Designing an antibody against S-adenosylmethionine decarboxylase proenzyme

The surface this antibody Fv covers is a loop rich in ring-shaped side chains, together with neighbouring strand residues and short, largely polar stretches of helix. It belongs to S-adenosylmethionine decarboxylase proenzyme from the bacterial candidate phyla. All structures and outcomes here are computed predictions, not laboratory measurements.

Target sequence: MREQALGRHLIVEVFDADPSLLNDAQALEQLLLDAARAAHATVIQSVFHQFSPYGVSGVVVIAESHLAIHTWPEYGYAAIDIFTCGPKMDLDAAIEVIRAGLGGRIFQIEIRRGQGVQSFQCAVGA

Starting design: VH: EVQLVESGGVVVQPGGSLRLSCAASGFTFSDVSMSWVRQAPGKGLEWVSLIFPARDPTYYADSVKGRFTISRDNSKNSLYLQMSSLRAEDTALYYCASIKPFFSGGEPEVEIVWGKGTTVTVSS VL: DIQMTQSPSSLSASVGDRVTITCQASQVIGEVLNWYQQKPGKAPKLLIYDASTLQTGVPSRFSGSGSGTDFTFTISSLQPEDIATYYCQQTYTFTWTFGPGTKVDIK

Predicted complex (target, then binder):
């Protein structure tokens, strides 16, 4: 029997992306907003910041939790995480928007969060 | 100890070519971005060029685009500036600099290391 | 390329005075602006990055503010060791640009 999880947490690594795009806070904000909407999330707000000498960090707050990004344009690399409560968000659609917008090579791992919050007792004499 | 040492600055005729070098030690050269910055005598700072650790985009000031080429050899911990079609206005002290943004204790920081510079004089 | 201007080009002030230098970008650059100090015969030294963040080891009398196109650098109480030329620099694009500099002297 599989325990219920409170959320799905997608850890996304993007390699070989265009440095100019990775340093464009406005473009990255629009990209993550588009990804959230493609996943059928309810967007609440977003905050993005471009660092000196380069790099962007940003968060899109959704009713279902968040999408977050940090970029290293000097390595062509972005770290993205998507956290959602429950199964109704289409995370594959969100990843497809990100892939189409950033290019590069994507690696992803899904972690189920809050497994075991409702504890199951082991069967006695198993 | 972190050090950057420029070399190759000489007197050269207009229209000539020159290659500057910058030798790095005391840090992981392949992890950092590198830049050239110049300063004409009695004048302000002028950014010249930038190269990322990945090497594949390079960036240039408009004043040198098409005439200067930045490159790096990570196996030799060395940065280069190939200059051609030199003009009198290229006369300057040329600094190399390393740039590393990083996080320490959860805060963003920037480490910049400068060399002492090498002087290029373009004169007949 | 993004052009940077600074004002004034030079100034003289007394020890203990508040000194203010302004920098203006030819387009919106958010907060992606740095301030450098250069003493005669020395390489530049980064004081402030991201418009207002002090570099480690920089005295608290130095500060920066602003966003968009208009930026301010302040020395709250000028000290004799602050005699230098100060430059703003944008790194919003990868074609970085320095301002022309502001020379600060003691009266």

Binder residues are marked VH (heavy chain) or VL (light chain), and unmarked residues are the target's. Numbering runs sequentially along each chain, not by an antibody scheme. Each trial edits the best design so far and is compared with it, and only superior designs carry forward.

1. VH S33N replaces a CDR-H1 serine that hydrogen-bonds to Tyr54 in the target loop. The result is far inferior by the score. No reliable binding pose emerges, perhaps because the longer asparagine cannot reproduce the geometry of serine's bond.

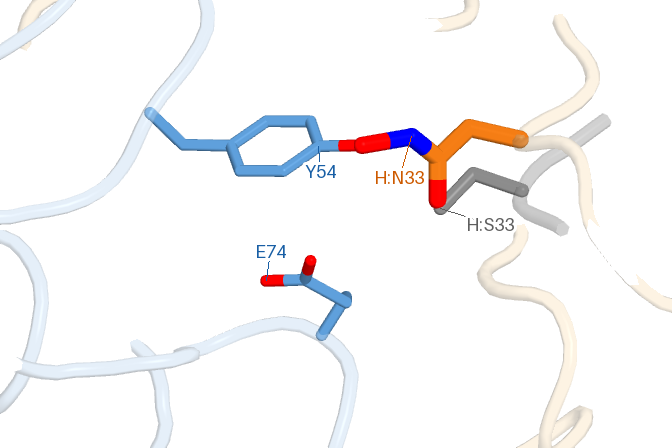
VH S33N near target Tyr54 and Glu74, with the old side chain gray, the new one orange and target residues blue. Dashes in these pictures mark polar contacts in a single prediction; a bond that most other predictions lack is treated as absent in the text.

2. VH I99V/F103L trims CDR-H3 residues that rest against Pro53 and His70, respectively. The score is essentially unchanged, so neither edit stays. VH Val99 still meets Pro53, while VH Leu103 only grazes His70 and Trp72. VL Phe94 gains Pro73 and VL Thr91 loses its bond to Ser52, changes that may offset each other.

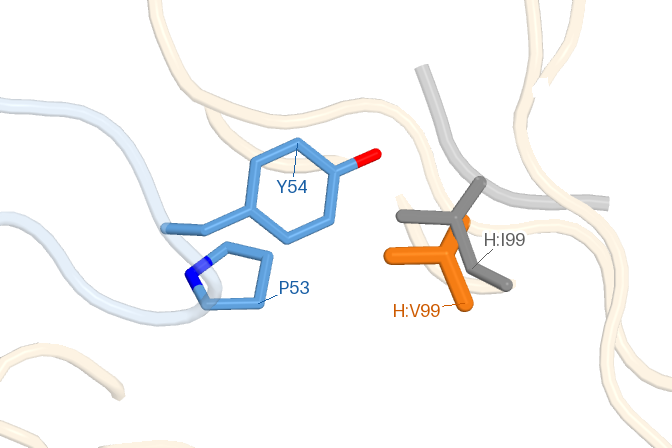
VH I99V beside target Pro53 and Tyr54.

3. VL Y49L changes a framework tyrosine that just brushes Ser52. By the score this is superior, and it becomes the best design so far. The leucine settles against Ser52, although VH Val110 loses touch with Pro53. A side chain smaller than tyrosine probably fits better beside the loop.

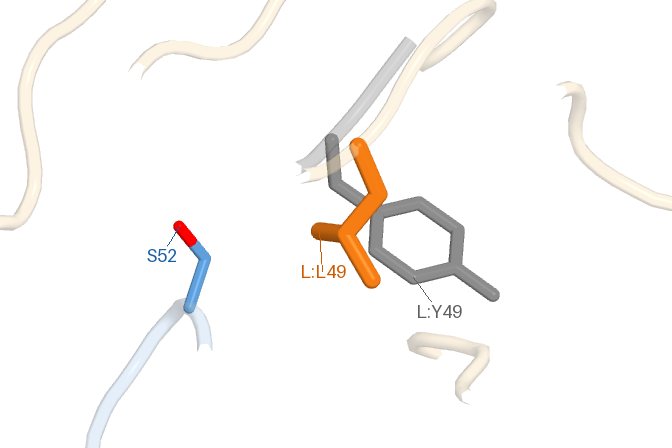
VL Y49L next to target Ser52.

4. VH P53G comes with VL F94I. The binder's proline touches Glu74 and Tyr75, and its phenylalanine spans Pro19, Asn23, Tyr54 and Pro73. The pair proves far inferior by the score. The glycine makes no lasting contact, the isoleucine keeps only Asn23, and VH Asp31 loses its backbone hydrogen bond to Tyr75. Lost packing at either site could be responsible.

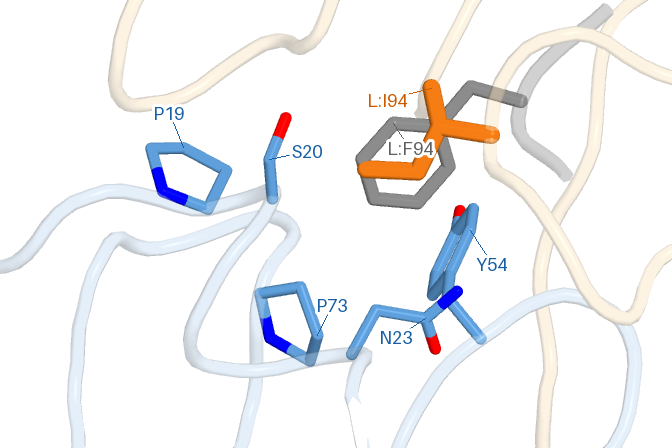
VL F94I among target Pro19, Asn23, Tyr54 and Pro73.

5. VH S33D/P53F/P57Q and VL L49M alter the serine bonded to Tyr54, the proline against Glu74 and Tyr75, another proline against Pro19, and the leucine against Ser52. The score rates this design far inferior. Its placement on the target is uncertain, so contacts cannot explain why, though an aspartate near Glu74 might be repelled.

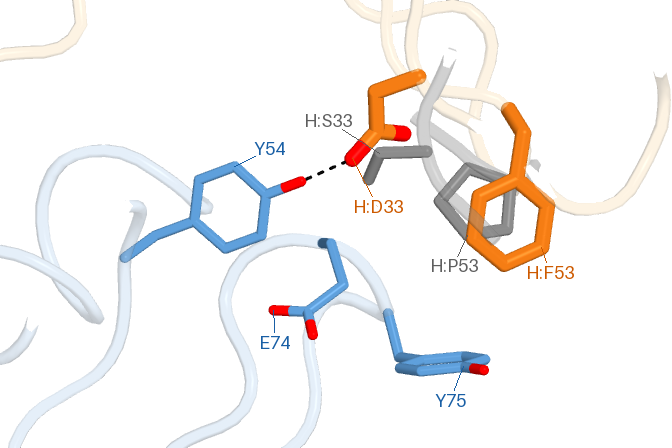
VH S33D/P53F with target Tyr54, Glu74 and Tyr75.

6. VH F52Y/F103Y/P108T joins VL D50T. VH Phe52 contacts Pro19, Tyr54 and Glu74, VH Phe103 meets His70, and VH Pro108 meets Phe51. VL Asp50 lies against Phe51 and hydrogen-bonds to Ser52. The combination is far inferior by the score. With no dependable pose, the cause stays open.

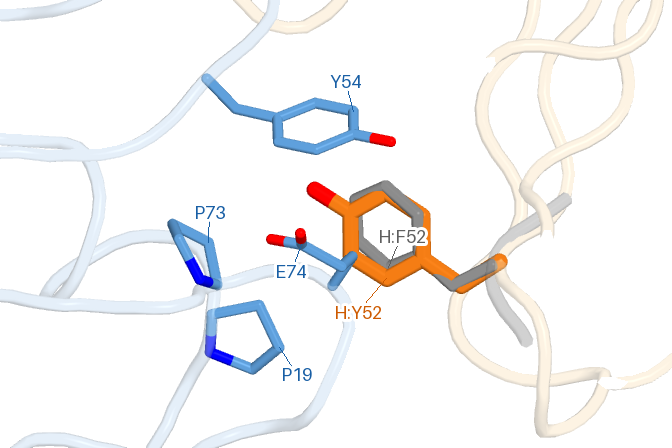
VH F52Y near target Pro19, Tyr54, Pro73 and Glu74.

7. VH P108R and VL L49T replace the proline against Phi51's neighbourhood, specifically its contact with Phe51, and the leucine against Ser52. Together they are superior by the score, and both carry forward. The arginine keeps Phe51 and adds a hydrogen bond to the Tyr54 backbone, while the threonine only skims Ser52. Packing against Pro53 passes from VH Ile99 to VH Val110. Arginine's long stem and polar tip plausibly help, but neither edit is tested alone.

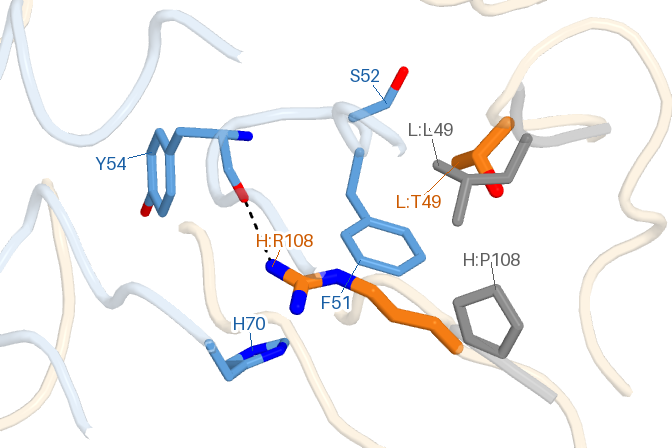
VH P108R and VL L49T with target Phe51, Ser52, Tyr54 and His70.

8. VH D31T/I99L accompanies VL V32G/F94I. VH Asp31 bonds to Tyr75 through its backbone, and VH Ile99 grazes Pro53 and Tyr54. VL Val32 covers Gln50 and Ser52, while VL Phe94 reaches Pro19, Ser20, Asn23 and Tyr54. By the score, the design is far inferior. The VH replacements keep their contacts, but VL Gly32 loses its hold, VL Ile94 retains only Asn23, and VL Thr91 releases Ser52 and Pro53. The light chain's losses seem the likelier cause.

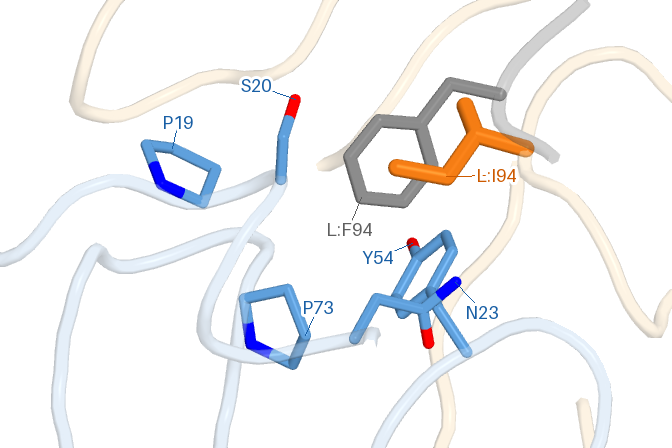
VL F94I facing target Pro19, Ser20, Asn23 and Tyr54.

9. VH D31G is combined with VL D50Y/T91I/W96F. The VH aspartate's backbone bonds to Tyr75, the VL aspartate and threonine both bond to Ser52, and the VL tryptophan lies against Pro53 and Tyr54. This comes out far inferior by the score. The complex cannot be modelled with confidence, though removing polar partners of Ser52 is one possible reason.

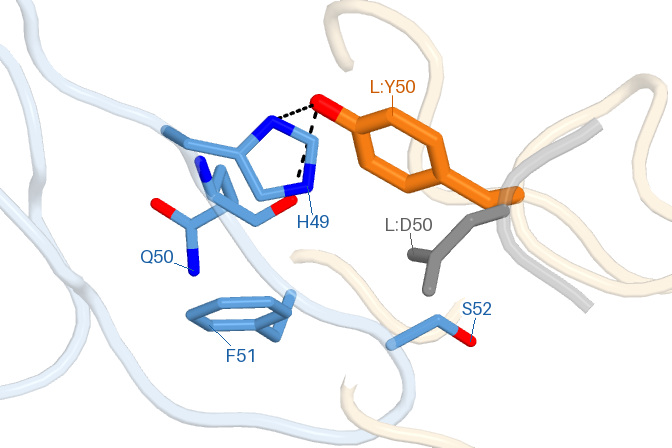
VL D50Y beside target His49, Gln50, Phe51 and Ser52.

10. VH P53G/R55Y/I99V/R108N changes CDR-H2 and CDR-H3. VH Pro53 touches Glu74 and Tyr75, VH Arg55 has no stable partner, VH Ile99 brushes the loop, and VH Arg108 holds Phe51 and the Tyr54 backbone. The outcome is far inferior by the score. VH Val99 sits against the target's Pro53, but the other new residues make no persistent contact. Shortening VH 53 and VH 108 probably costs more than the valine recovers.

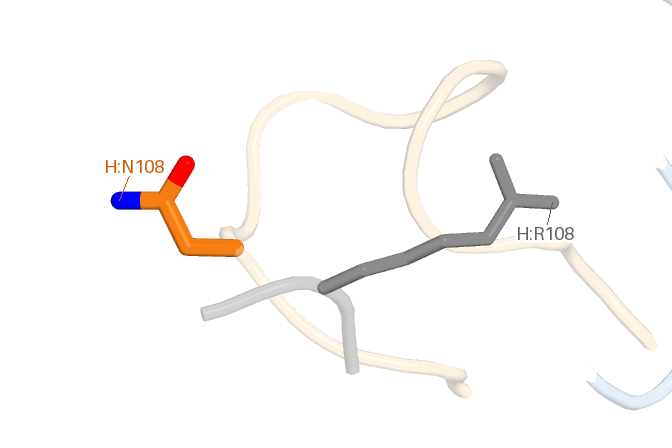
VH R108N, with the old binder laid onto the new pose and no target residue close enough to draw.

11. VH D56G/P101K/F103M/G106F replaces a proline lying against Pro53 and Tyr54, along with residues that currently have no consistent target contact. The score finds this superior, and all four edits are kept. VH Lys101 preserves the proline's contacts, forms a salt bridge with Glu74 and hydrogen-bonds to the Tyr54 backbone, a bond VH Arg108 gives up. The other new residues remain unengaged. Lysine seems well suited, with a hydrocarbon stem for the rings and a positive tip for the acid, but its contribution is not isolated.

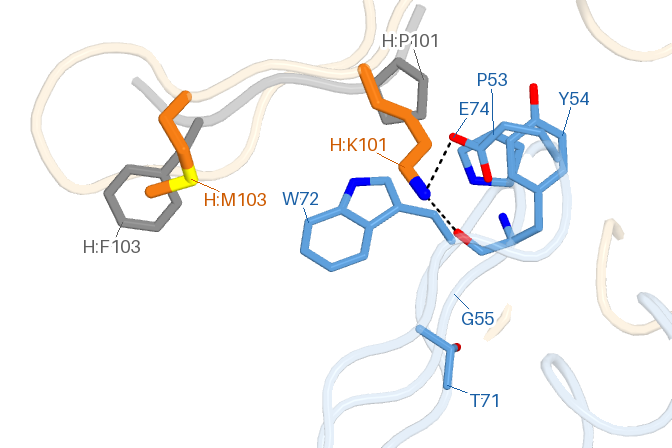
VH P101K/F103M near target Pro53, Tyr54, Trp72 and Glu74.

12. VL D50N neutralizes the aspartate that contacts Phe51 and Ser52 and bonds to the Ser52 backbone. The designs are about level by the score, so aspartate stays. Asparagine keeps those contacts and adds a bond to the Gln50 backbone, suggesting that shape and hydrogen bonding matter more here than charge.

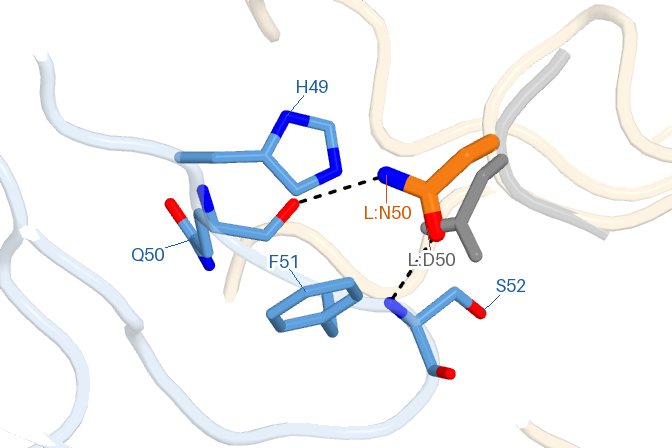
VL D50N alongside target Gln50, Phe51 and Ser52.

13. VH F52W/K101I/V110A comes with VL F94M. VH Phe52 touches Tyr54 and Glu74, VH Lys101 bonds to both, VH Val110 meets Pro53, and VL Phe94 spans Pro19, Ser20, Asn23, Tyr54 and Pro73. The variant is far inferior by the score. The isoleucine keeps Pro53 and Tyr54 but lacks lysine's polar bonds, while the alanine and methionine make only glancing contact. These losses apparently outweigh gains that include the tryptophan reaching Pro73 and a backbone bond between VH Ala54 and Glu74.

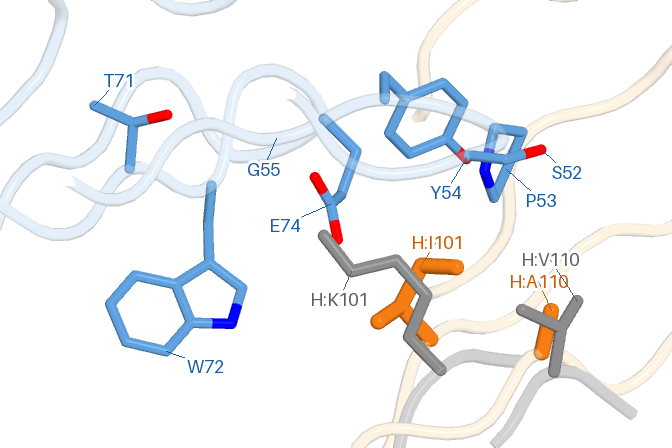
VH K101I/V110A with target Ser52, Pro53, Tyr54 and Glu74.

14. VH D31M/K101V is paired with VL E31Y/T91Y. VH Asp31 has its backbone bond to Tyr75 and VH Lys101 its salt bridge to Glu74. VL Glu31 grazes His49, while VL Thr91 bonds to Ser52 and touches Pro53. By the score, this set is far inferior. No trustworthy pose results, so a lost salt bridge or crowding by VL Tyr91 can only be guesses.

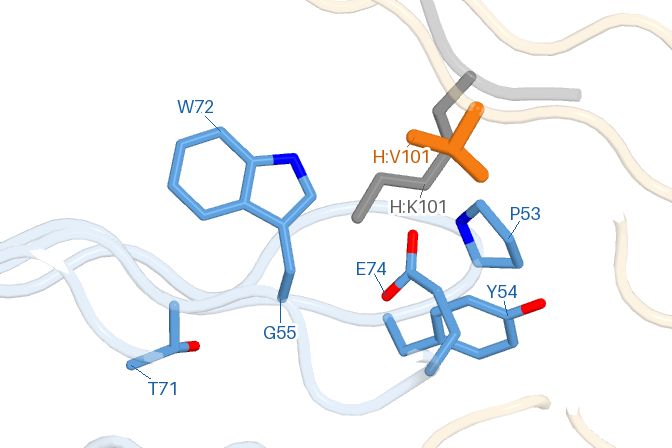
VH K101V near target Pro53, Tyr54 and Glu74.

15. VH F52L/K101P and VL V32A/T49Y replace the phenylalanine and lysine at Tyr54 and Glu74, the valine against Gln50 and Ser52, and a threonine now without a regular partner. The score marks the result as far inferior. The leucine contacts Pro19 instead, the proline keeps Pro53 and Tyr54 without polar bonds, and the alanine and tyrosine only brush Gln50 and Ser52, respectively. Losing contact with Glu74 may be part of the cost.

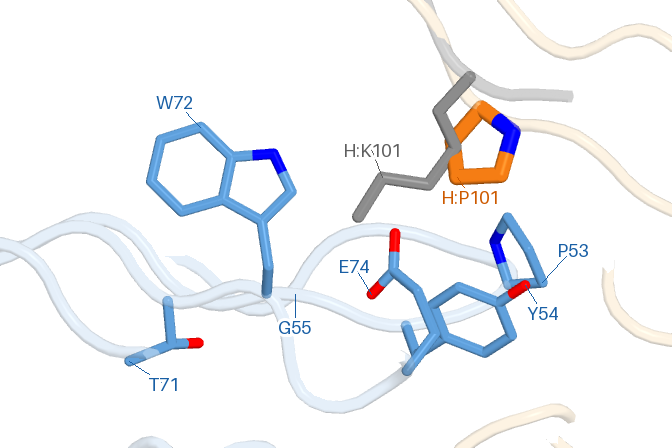
VH K101P beside target Pro53, Tyr54 and Glu74.

16. VH S33V and VL D50V replace the serine bonded to Tyr54 and the aspartate bonded to the Ser52 backbone. This design is far inferior by the score. Both valines touch the target, but their side chains cannot hydrogen-bond. VH Lys101 also loses its packing against Glu74, and VL Phe94 loses Tyr54. Nonpolar contact appears a poor substitute at one or both positions.

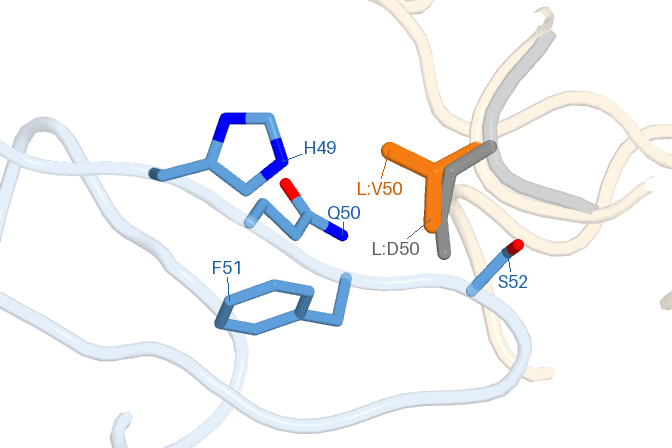
VL D50V next to target Gln50, Phe51 and Ser52.

17. VH D31E lengthens the aspartate whose backbone bonds to Tyr75. The score hardly moves, and the edit is not kept. Glutamate makes the same bond, as one would expect when the main chain supplies it.

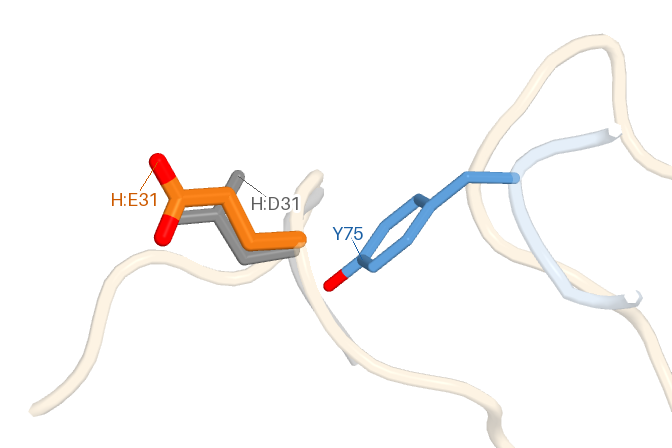
VH D31E beside target Tyr75.

The best design overall comes from trial 11 and carries VH D56G/P101K/F103M/G106F/P108R with VL Y49T. It is far superior to the start by the score, and its interface is predicted with confidence.

Final design: VH: EVQLVESGGVVVQPGGSLRLSCAASGFTFSDVSMSWVRQAPGKGLEWVSLIFPARGPTYYADSVKGRFTISRDNSKNSLYLQMSSLRAEDTALYYCASIKKFMSGFEREVEIVWGKGTTVTVSS VL: DIQMTQSPSSLSASVGDRVTITCQASQVIGEVLNWYQQKPGKAPKLLITDASTLQTGVPSRFSGSGSGTDFTFTISSLQPEDIATYYCQQTYTFTWTFGPGTKVDIK

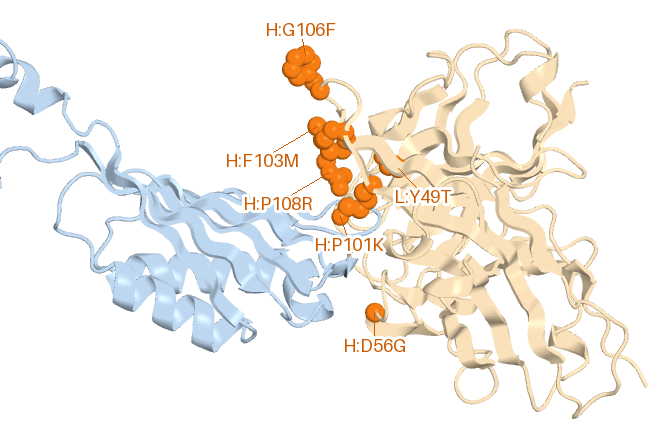
The final complex, with the target pale blue, the binder pale orange and side chains that differ from the start as orange spheres.

The predictions favor a binder that surrounds the target loop from Phe51 to Tyr54 with both hydrogen bonds and close packing. Compact polar side chains supply the bonds: VH Ser33 to Tyr54, and VL Asn34, VL Thr91 and aspartate or asparagine at VL 50 to Ser52. Aromatic VH Phe52, VL Phe94 and VL Trp96 enclose Tyr54, with VL Phe94 also reaching Pro19 and Asn23. Smaller nonpolar residues complete the fit, with VH Pro53 against Glu74 and Tyr75, VH Val110 against the target's Pro53, and VL Val32 against Gln50 and Ser52.

They also favor designs with long, positive CDR-H3 side chains, VH Lys101 pairing with Glu74 and VH Arg108 lying along Phe51, although each arrives with other edits. VL 49 appears to prefer something smaller than tyrosine, while VH 31 accepts either acidic residue.

For predicted binding, the clearest thing to avoid is replacing VH Ser33, where even asparagine is very costly. Combined edits also argue against nonpolar replacements for the hydrogen-bond partners of Ser52, glycine at VH 53 or VL 32, and removal of the ring at VL 94 or the charge at VH 101.